Mutating a minibinder against a Phycisphaerae phospholipase/carboxylesterase/thioesterase domain protein

Target sequence, possibly one domain of the full protein: MNTNEPLQYIESPPRDADGSSPPLLVTFHGYGSHMGDLHELRHVLDPRFHVVSAQAPIDLAAAGMPGGWAWFDLLFQPGEGIGYDPEGAARAVDAADAFVRDTAERLGTSADRIYLLGFSQGSMIAHALLLHGAQSPAGVAACSGRMVDEIFAGCTDTDRLSGRRLFVSHGRFDDVIPVECGRSIRDWYARTGIDLDYHEYDMAHGIAPDCLADLGSWCTRCLDD

Starting binder, 92 residues: SYIGNPPRDALIPARPALRYFEEQGTDDPQVQREVAEFLVKLIEMMVRHGILTAEEAEALKALLENPSKERVEEVIAELFQKIAEAAARAAQ

In silico complex, binder last:
């Protein structure tokens, strides 16, 4: 993928406008998925959101995953499991950062009305934008992710997190990204000023119905407060 | 509705393992052993998610007890076939 090309996306206007400029929810799907996956959650999340779902830049069809896309490549490391391409991750974060900025500008959305939702690899993108992005989103929901050293280990300035909201979920039986990864994320953010809602669920790698209900309630609280 | 796709989840580790096998040398016995050990773990994950039956998993793991280029390739091909079949069922 050429890093200068804008990301593909789909979008849906709010299902229920409240007479004000709509809040923006930008979604980032997981490895091997596509822009429609998290977009379908709009039917059960707060109806005030203008929802925009980005397509990750790497088409995996040639690699045997037709209809699947990725933010950055994964690497097998014998004895250590699955790693990632750090240059690819950096390029993906830059593309996503530009995408959020351009989308907010196009829609006229102020930074205090921008929300992100990421799952799996997409949650790593959402964390990077929360910590380092040009826009400082009002809230992030990050589901089933892990700490990425380049994003977390070098971050010592957390003042931008004060007053922001973070929802983090993880499945206790996740055999793709172990629940310990979610707990490390919880522990890292607990030392900051962010308003953290951390929850574990009896699920594998995913967003089960009880998790989805809590995510929806969290979104509504963010918009009502 | 919810987000969760076990056949797609199986591809997360499967694809990098295949790439490693192809790039590092399919004729190298050390590479064969490294990939075989990892494939056993992937097979067990696939049983937990109903992508493989216990019987299918035992047959595939038996091939990996004494790995070779041909045996590792056969197991990889079968795993991708089963993932594709499970993905097709989930789409129905």
């Amino acid at each position: 993928m050429n890093t200068n090309e804008p990301l593909q996306y789909i979008e849906s206007p709010p299902r229920d406008a409240d007479g004000s400029s709509p809040p923006l929810l930008v979604t980032f799907h997981g490895y091997g998925s596509h822009m429609g996956d998290l977009h379908e959650l709009r039917h059960v999340l707060d109806p005030r959101f203008h929802v925009v779902s980005a397509q990750a830049p790497i088409d995996l069809a040639a690699a045997g995953m037709p209809g699947g896309w990725a933010w950055f490549d994964l690497l097998f490391q014998p004895g250590e499991g699955i790693g990632y391409d750090p240059e690819g991750a950096a390029r993906a974060v830059d593309a996503a950062d530009a995408f959020v900025r351009d989308t907010a500008e196009r829609l006229g959305t102020s930074a205090d009305r921008i929300y992100l939702l990421g799952f799996s690899q997409g949650s790593m993108i959402a964390h990077a934008l929360l910590l380092h992005g040009a826009q400082s989103p009002a809230g992030v929901a990050a589901c089933s992710g892990r700490m990425v050293d380049e994003i977390f280990a070098g971050c010592t300035d957390t003042d931008r997190l004060s007053g922001r909201r973070l929802f983090v979920s993880h499945g206790r039986f996740d055999d793709v990204i172990p629940v310990e990864c979610g707990r490390s994320i919880r522990d890292w953010y607990a030392r900051t000023g962010i308003d953290l809602d951390y929850h574990e669920y009896d699920m594998a790698h995913g967003i089960a119905p009880d998790c989805l209900a809590d995510l929806g309630s969290w979104c509504t609280r963010c918009l009502d407060d | 509705s919810y987000i969760g796709n076990p056949p797609r989840d199986a591809l997360i580790p499967a694809r990098p393992a295949l790439r490693y096998f192809e790039e590092q040398g399919t004729d190298d016995p050390q590479v064969q052993r490294e990939v075989a050990e990892f494939l056993v773990k992937l097979i067990e994950m696939m049983v937990r998610h109903g992508i493989l039956t216990a019987e299918e998993a035992e047959a595939l793991k038996a091939l990996l007890e004494n790995p070779s280029k041909e045996r590792v390739e056969e197991v990889i091909a079968e795993l991708f076939q089963k993932i594709a079949e499970a993905a097709a069922r989930a789409a129905q």

The site on the target was mostly loops. One side offered nonpolar L38, L41, F119 and I207 beside acidic D37. Other loops presented Y31, M65, a greasy stretch around L74, F76, P78 and I82, and the pair D175 and V176. The binder met these with its N-terminal loop and first two helices. The structures here were modeled, not measured, so every effect on binding is a prediction.

Each variant was made from the best design so far, called the working design, and compared with it. Mutations always refer to binder residues.

The first variant was Y2V, in the N-terminal loop, where the tyrosine lay against target I207 and A208. By the model, it was far less likely to bind, and it was dropped. V2 settled against target L38, F119 and I207 and made backbone hydrogen bonds to D37 and I207. Meanwhile, binder I3 lost its packing with I207, and binder R15 its hydrogen bond to the target's A63 backbone. The valine may have disturbed the loop by intruding on the surface I3 had used.

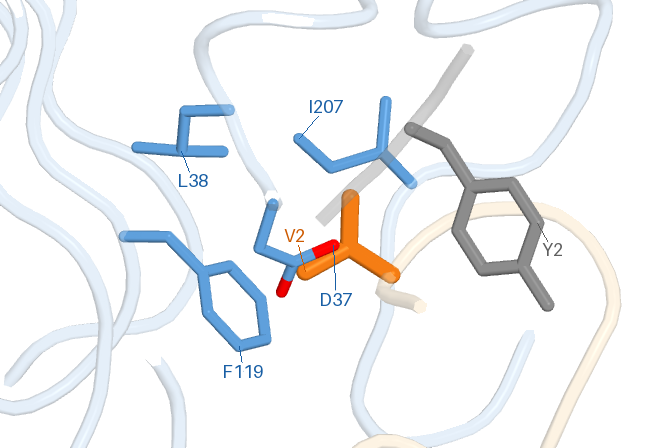
Y2V near target D37, L38, F119 and I207, with the old binder overlaid on the new pose, the old side chain gray, the new one orange and target residues blue. Dashes in these pictures mark polar contacts in a single prediction; the text goes by what most predictions agree on, which may be fewer bonds.

P13F changed a helix 1 proline that rested on target I82. This variant was expected to be a stronger binder and became the working design. F13 kept the I82 contact and also reached target V176. An aromatic ring spanning these nonpolar side chains probably buried more surface, and removing a proline may have steadied the helix.

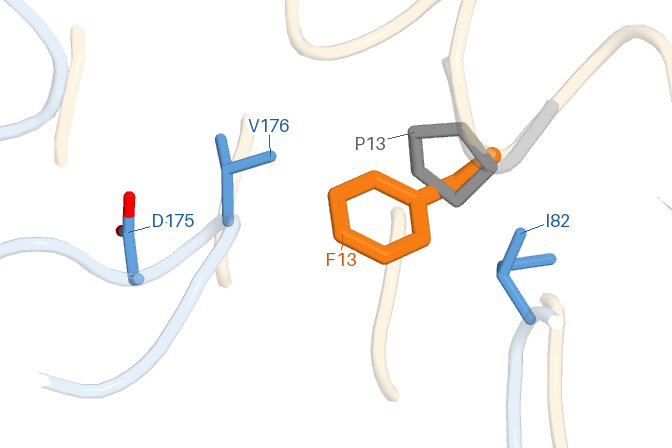
P13F with target I82, D175 and V176.

Next came Y2V+R15Q. Y2 still lay on target I207 and A208, while R15, in helix 1, hydrogen-bonded to target Y31, touched L60 and formed a salt bridge with D73. The model made the pair more likely to bind, so both mutations were carried forward. This time V2 lay against target P209 and L212, with a backbone hydrogen bond to I207. Q15 kept the bond to Y31 and touched A63, and binder R8 gained a hydrogen bond to the target's G32 backbone. Neither mutation can take the credit alone, but valine's different placement suggests that its effect depended on the rest of the binder.

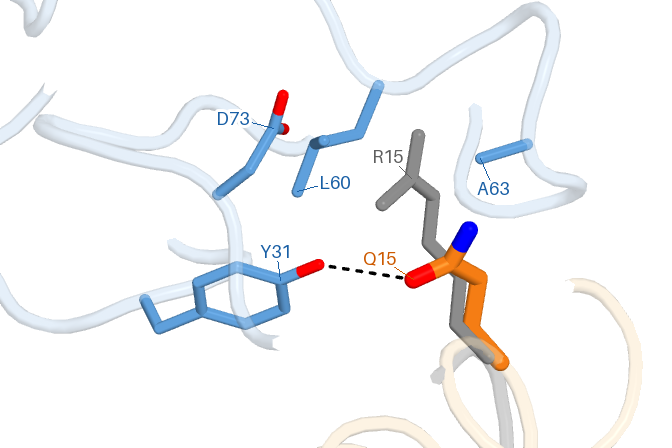
R15Q with target Y31, L60, A63 and D73.

S1G removed the side chain of the first residue, which only grazed target G206, I207 and A208. The variant was about as likely to bind, by the model, and was not kept. G1 brushed target L41, I207 and L212, while the hydrogen bonds from binder R8 to G32 and from Q15 to Y31 disappeared. Such a loosely held terminus probably contributed little either way.

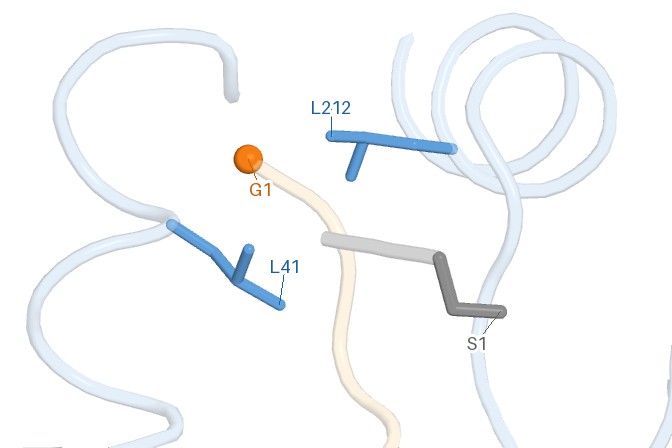
S1G with target L41 and L212, the old binder overlaid on the new pose.

I3E+E34K altered both the loop and helix 2. I3 nestled among target D37, L38, L41, F119 and I207, with a backbone hydrogen bond to I207, and E34 leaned on target P78. A much weaker binder was expected, and the pair was discarded. K34 still touched P78, but E3 kept only a faint contact with I207. Binder V2 also left P209, and the R8 to G32 and Q15 to Y31 bonds were lost. A carboxylate suits a greasy pocket beside an aspartate poorly, which makes I3E the likelier cause, though it was not tested alone.

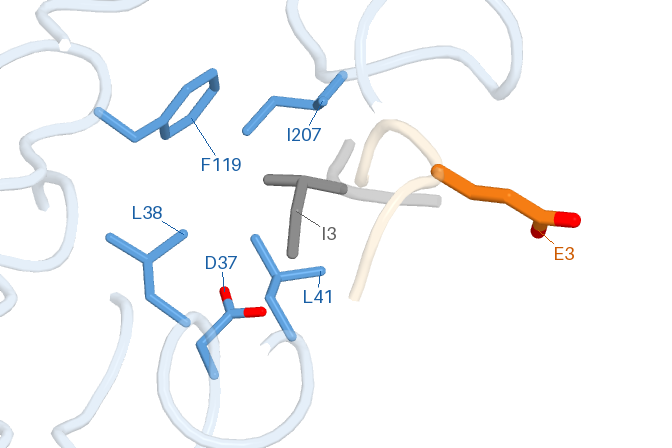
I3E with target D37, L38, L41, F119 and I207.

I3S+L11F changed the same pocket-filling isoleucine along with a helix 1 leucine that touched target M65. The expected binding strength hardly moved, and the working design stayed. S3 merely skimmed target G206 and I207, binder V2 lost P209 and L212, and Q15 lost its bond to Y31. F11, however, spread across target Y31, A63, G64 and M65. Its broader contact may have offset the emptied pocket, or a small neutral residue at position 3 may simply have cost little.

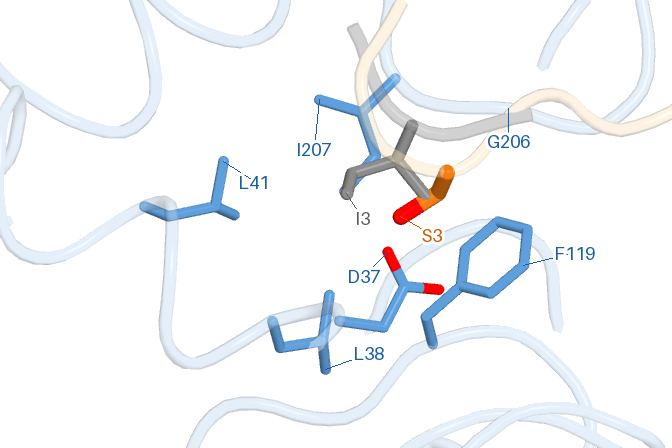
I3S with target D37, L38, L41, F119, G206 and I207.

In D9M+I12V, both mutations fell in helix 1. D9 sat against target V176 and H205, and I12 against Y31 and L74. The model rated this variant far less likely to bind, and it was set aside. M9 had the same partners as the aspartate, while the shorter V12 held Y31 but lost L74. Binder M45 gained contact with target D175, and V2 lost L212. Poorer filling at position 12 or the missing charge near H205 could have mattered, but these modest changes did not explain so large a drop.

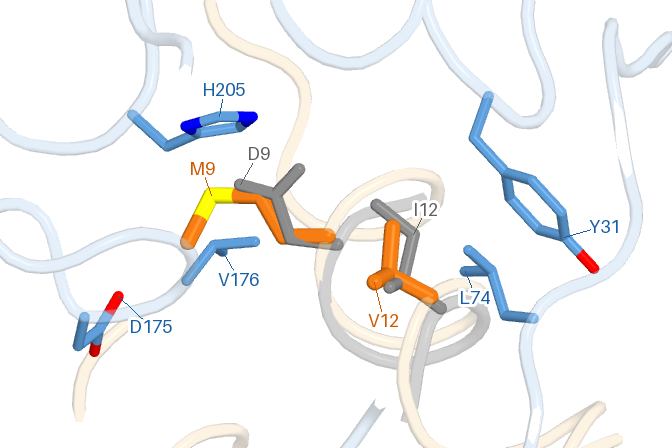
D9M+I12V with target Y31, L74, D175, V176 and H205.

Q15L+E34T replaced the glutamine that bonded to target Y31 and touched A63, plus the glutamate on P78. It was expected to bind about as strongly as the working design, which was retained. L15 gave up the hydrogen bond and lay against target M65, while T34 touched both F76 and P78. New nonpolar contact may have made up for the lost polar one.

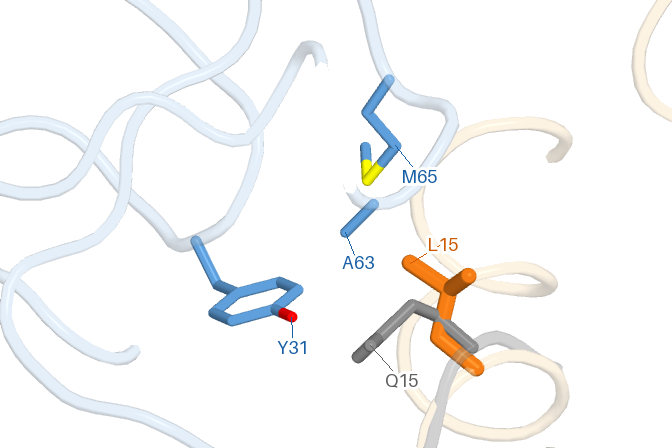
Q15L with target Y31, A63 and M65.

G4H added a side chain to a loop position that just brushed target H205 and G206. By the model, the chance of binding was little changed, so the glycine stayed. H4 made only glancing contact with target A204 and H205, and binder R8 lost its bond to the G32 backbone. The ring apparently found nothing to settle into.

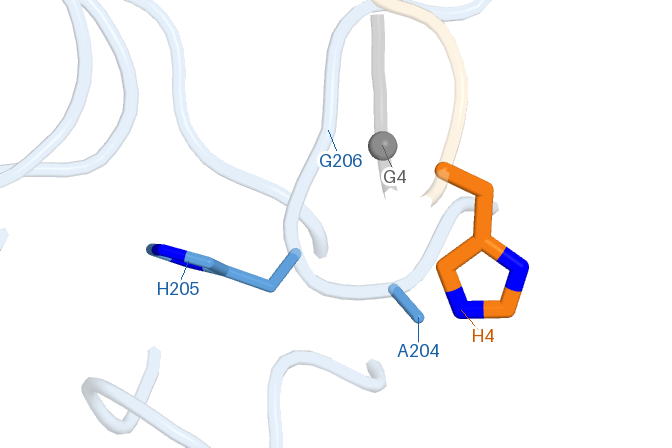
G4H with target A204, H205 and G206.

L11D+M45D introduced aspartates where L11 touched target M65 and where M45, in helix 2, lightly met target D175. The result was expected to be a far weaker binder and was rejected. D11 still touched M65, but D45 sat close to D175, like charge against like charge. The N-terminal loop shifted too: binder V2 left P209 and L212 for D37, L38 and F119, much as in the first variant, and I3 lost D37. Repulsion from D175 is a plausible cause, although the two mutations were not separated.

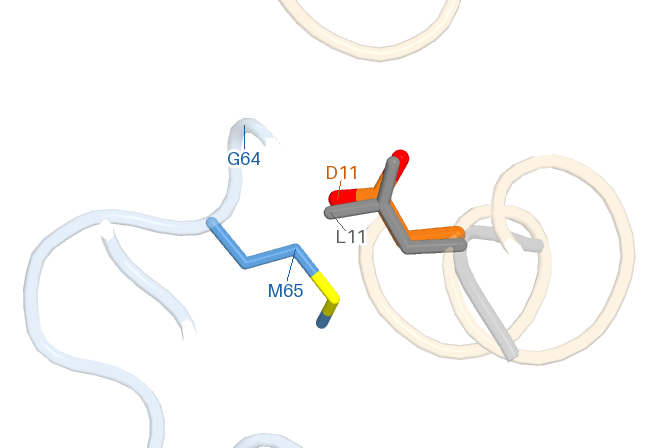
L11D with target G64 and M65.

P16Q replaced a helix 1 proline lying against target L74, L75, F76 and I82. This one was more likely to bind, by the model, and became the working design. Q16 itself touched only L74 and F76, but its neighbors rearranged. Binder I12 traded target L74 for M65, Q15 traded its Y31 hydrogen bond for one to the A63 backbone, F38 gained P78, and D9 lost H205. Since glutamine has the backbone NH that proline lacks, the benefit may have come from a more regular, better seated helix.

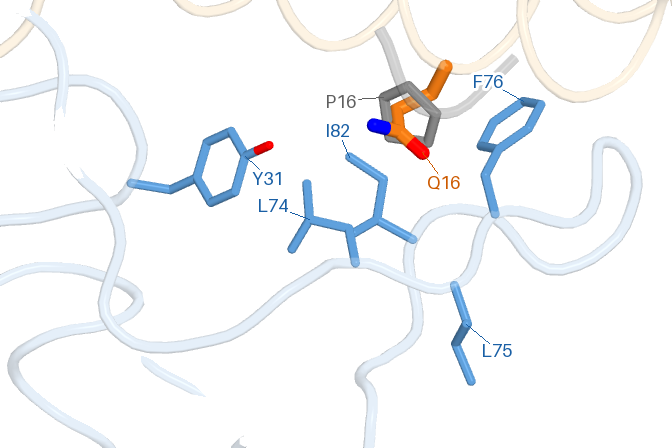
P16Q with target Y31, L74, L75, F76 and I82.

Q16E then put a charge on that residue beside target L74 and F76. Expected binding was much the same, and the glutamine was kept. E16 touched only F76, and a salt bridge between binder R19 and target D73 was lost. That tolerance fits the idea that losing proline mattered more than the particular replacement.

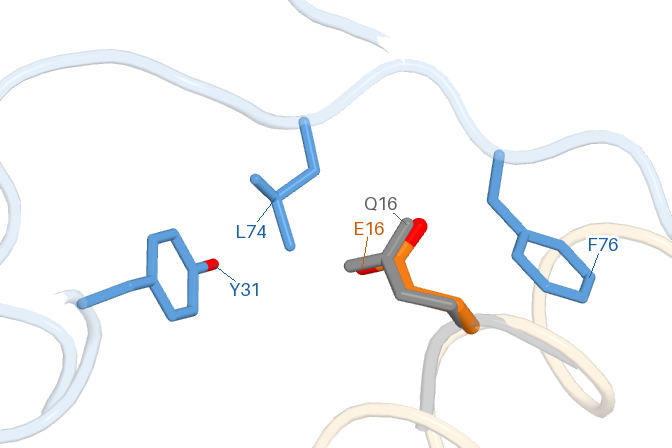
Q16E with target Y31, L74 and F76.

F38V shrank a helix 2 residue resting on target F76 and P78. The model found it neither more nor less likely to bind, and it was not adopted. V38 reached the same partners, so a smaller nonpolar side chain seemed sufficient.

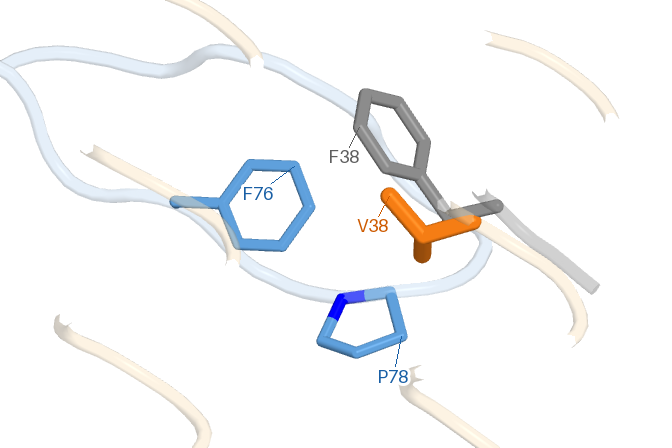
F38V with target F76 and P78.

R19M changed the helix 1 arginine that paired with target D73. An equally strong binder, roughly, was expected, and the arginine remained. M19 had no consistent partner on the target. The salt bridge was probably worth little, as is common when water competes for both charges.

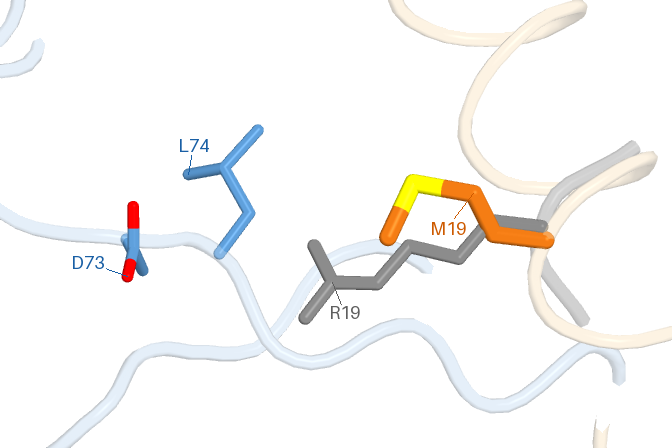
R19M with target D73 and L74.

A17V enlarged a helix 1 alanine that only just reached target F76. The likelihood of binding stayed about level in the model, so the working design was unchanged. V17 made fuller contact with F76, but binder Q16, Y20 and F38 already touched that ring, perhaps leaving little to gain.

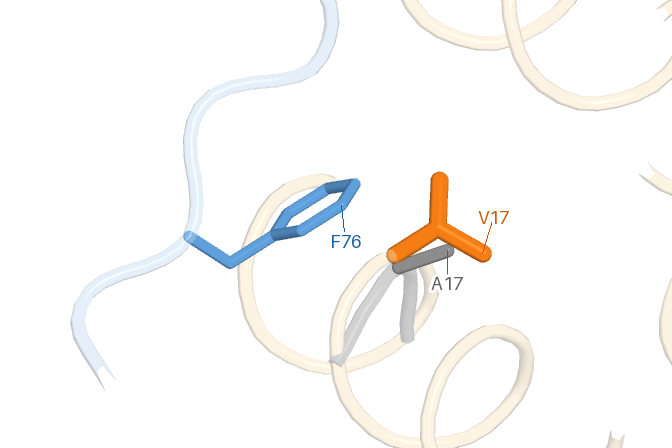
A17V with target F76.

E34H swapped the helix 2 glutamate lying on target P78. It was expected to be no stronger or weaker a binder, and was passed over. H34 also lay on P78, and binder Y20 picked up target Q77. Every residue tried here touched that proline, suggesting an undemanding contact.

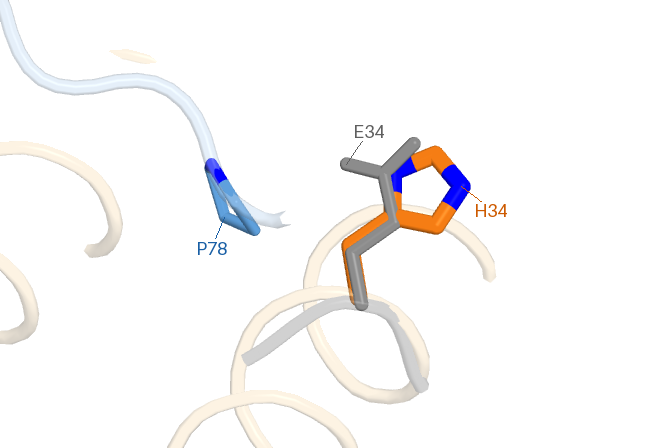
E34H with target P78.

Q15I replaced the glutamine, which by then hydrogen-bonded to the target's A63 and G64 backbone. By the model, this variant was about equally likely to bind, and Q15 was retained. I15 sat against target G64 and M65. As with leucine earlier, nonpolar contact seemed able to stand in for hydrogen bonding.

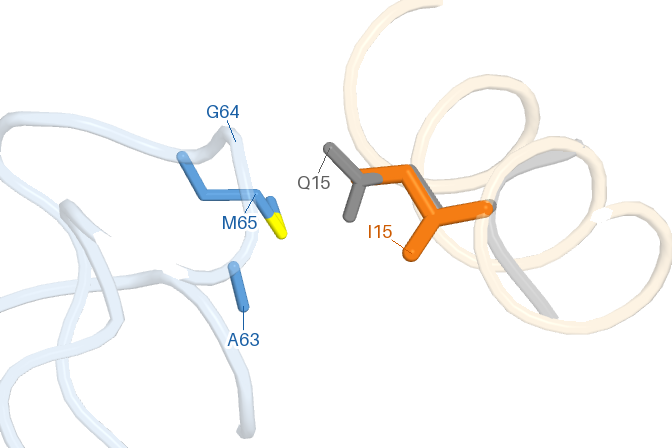
Q15I with target A63, G64 and M65.

L11E placed a glutamate where the leucine touched target M65. No real change in binding strength was expected, and the leucine stayed. E11 still touched M65, presumably through its methylene groups. This tolerance of an acid points toward M45D as the trouble in L11D+M45D, though aspartate is shorter and the working design had changed since.

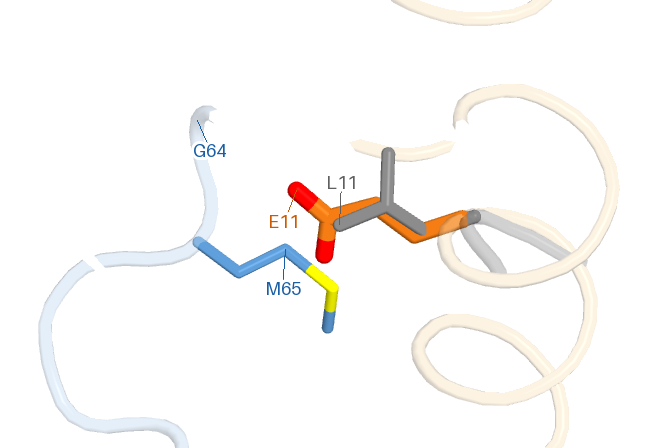
L11E with target G64 and M65.

The best design overall carried Y2V+P13F+R15Q+P16Q. It was expected to be a much stronger binder than the starting design, and its interface was modeled with confidence.

Final sequence: SVIGNPPRDALIFAQQALRYFEEQGTDDPQVQREVAEFLVKLIEMMVRHGILTAEEAEALKALLENPSKERVEEVIAELFQKIAEAAARAAQ

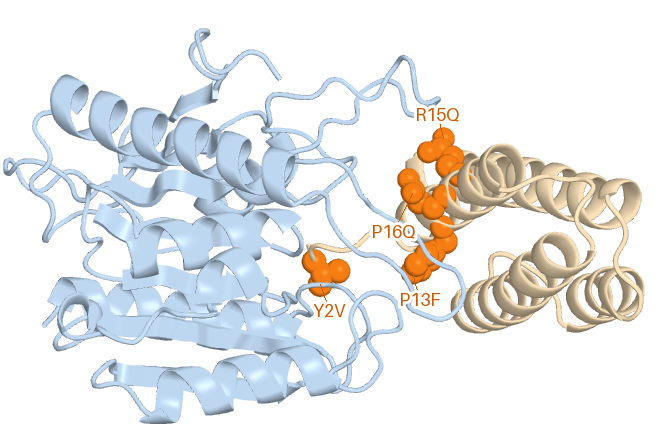
The whole final complex, with the target pale blue, the binder pale orange and the side chains that differ from the start as orange spheres.

For this target, the predictions favored a well-seated helix 1 with nonpolar contacts along it: phenylalanine at binder position 13 across target I82 and V176, isoleucine at 12 against Y31 and M65, and glutamine or glutamate in place of proline at 16, beside F76. In the N-terminal loop, the best design had V2 on target P209 and I3 in the pocket of L38, L41, F119 and I207, although serine at 3 was tolerated alongside L11F. Binder Y20 and F38 covered target F76 and P78, with valine also sufficing at 38. Binder R8 paired with target D37, and R48 and H49 with D175, but those residues were never varied. Positions 1, 4, 11, 15, 17, 19 and 34 accepted substitutions with little predicted effect.

The predictions argued against acids at binder positions 3 and 45, facing target D37 and D175, and against changing D9 and I12 together to methionine and valine, though each warning came from a double mutant. They also disfavored valine at 2 on its own, since it succeeded only in a design that also carried F13 and Q15.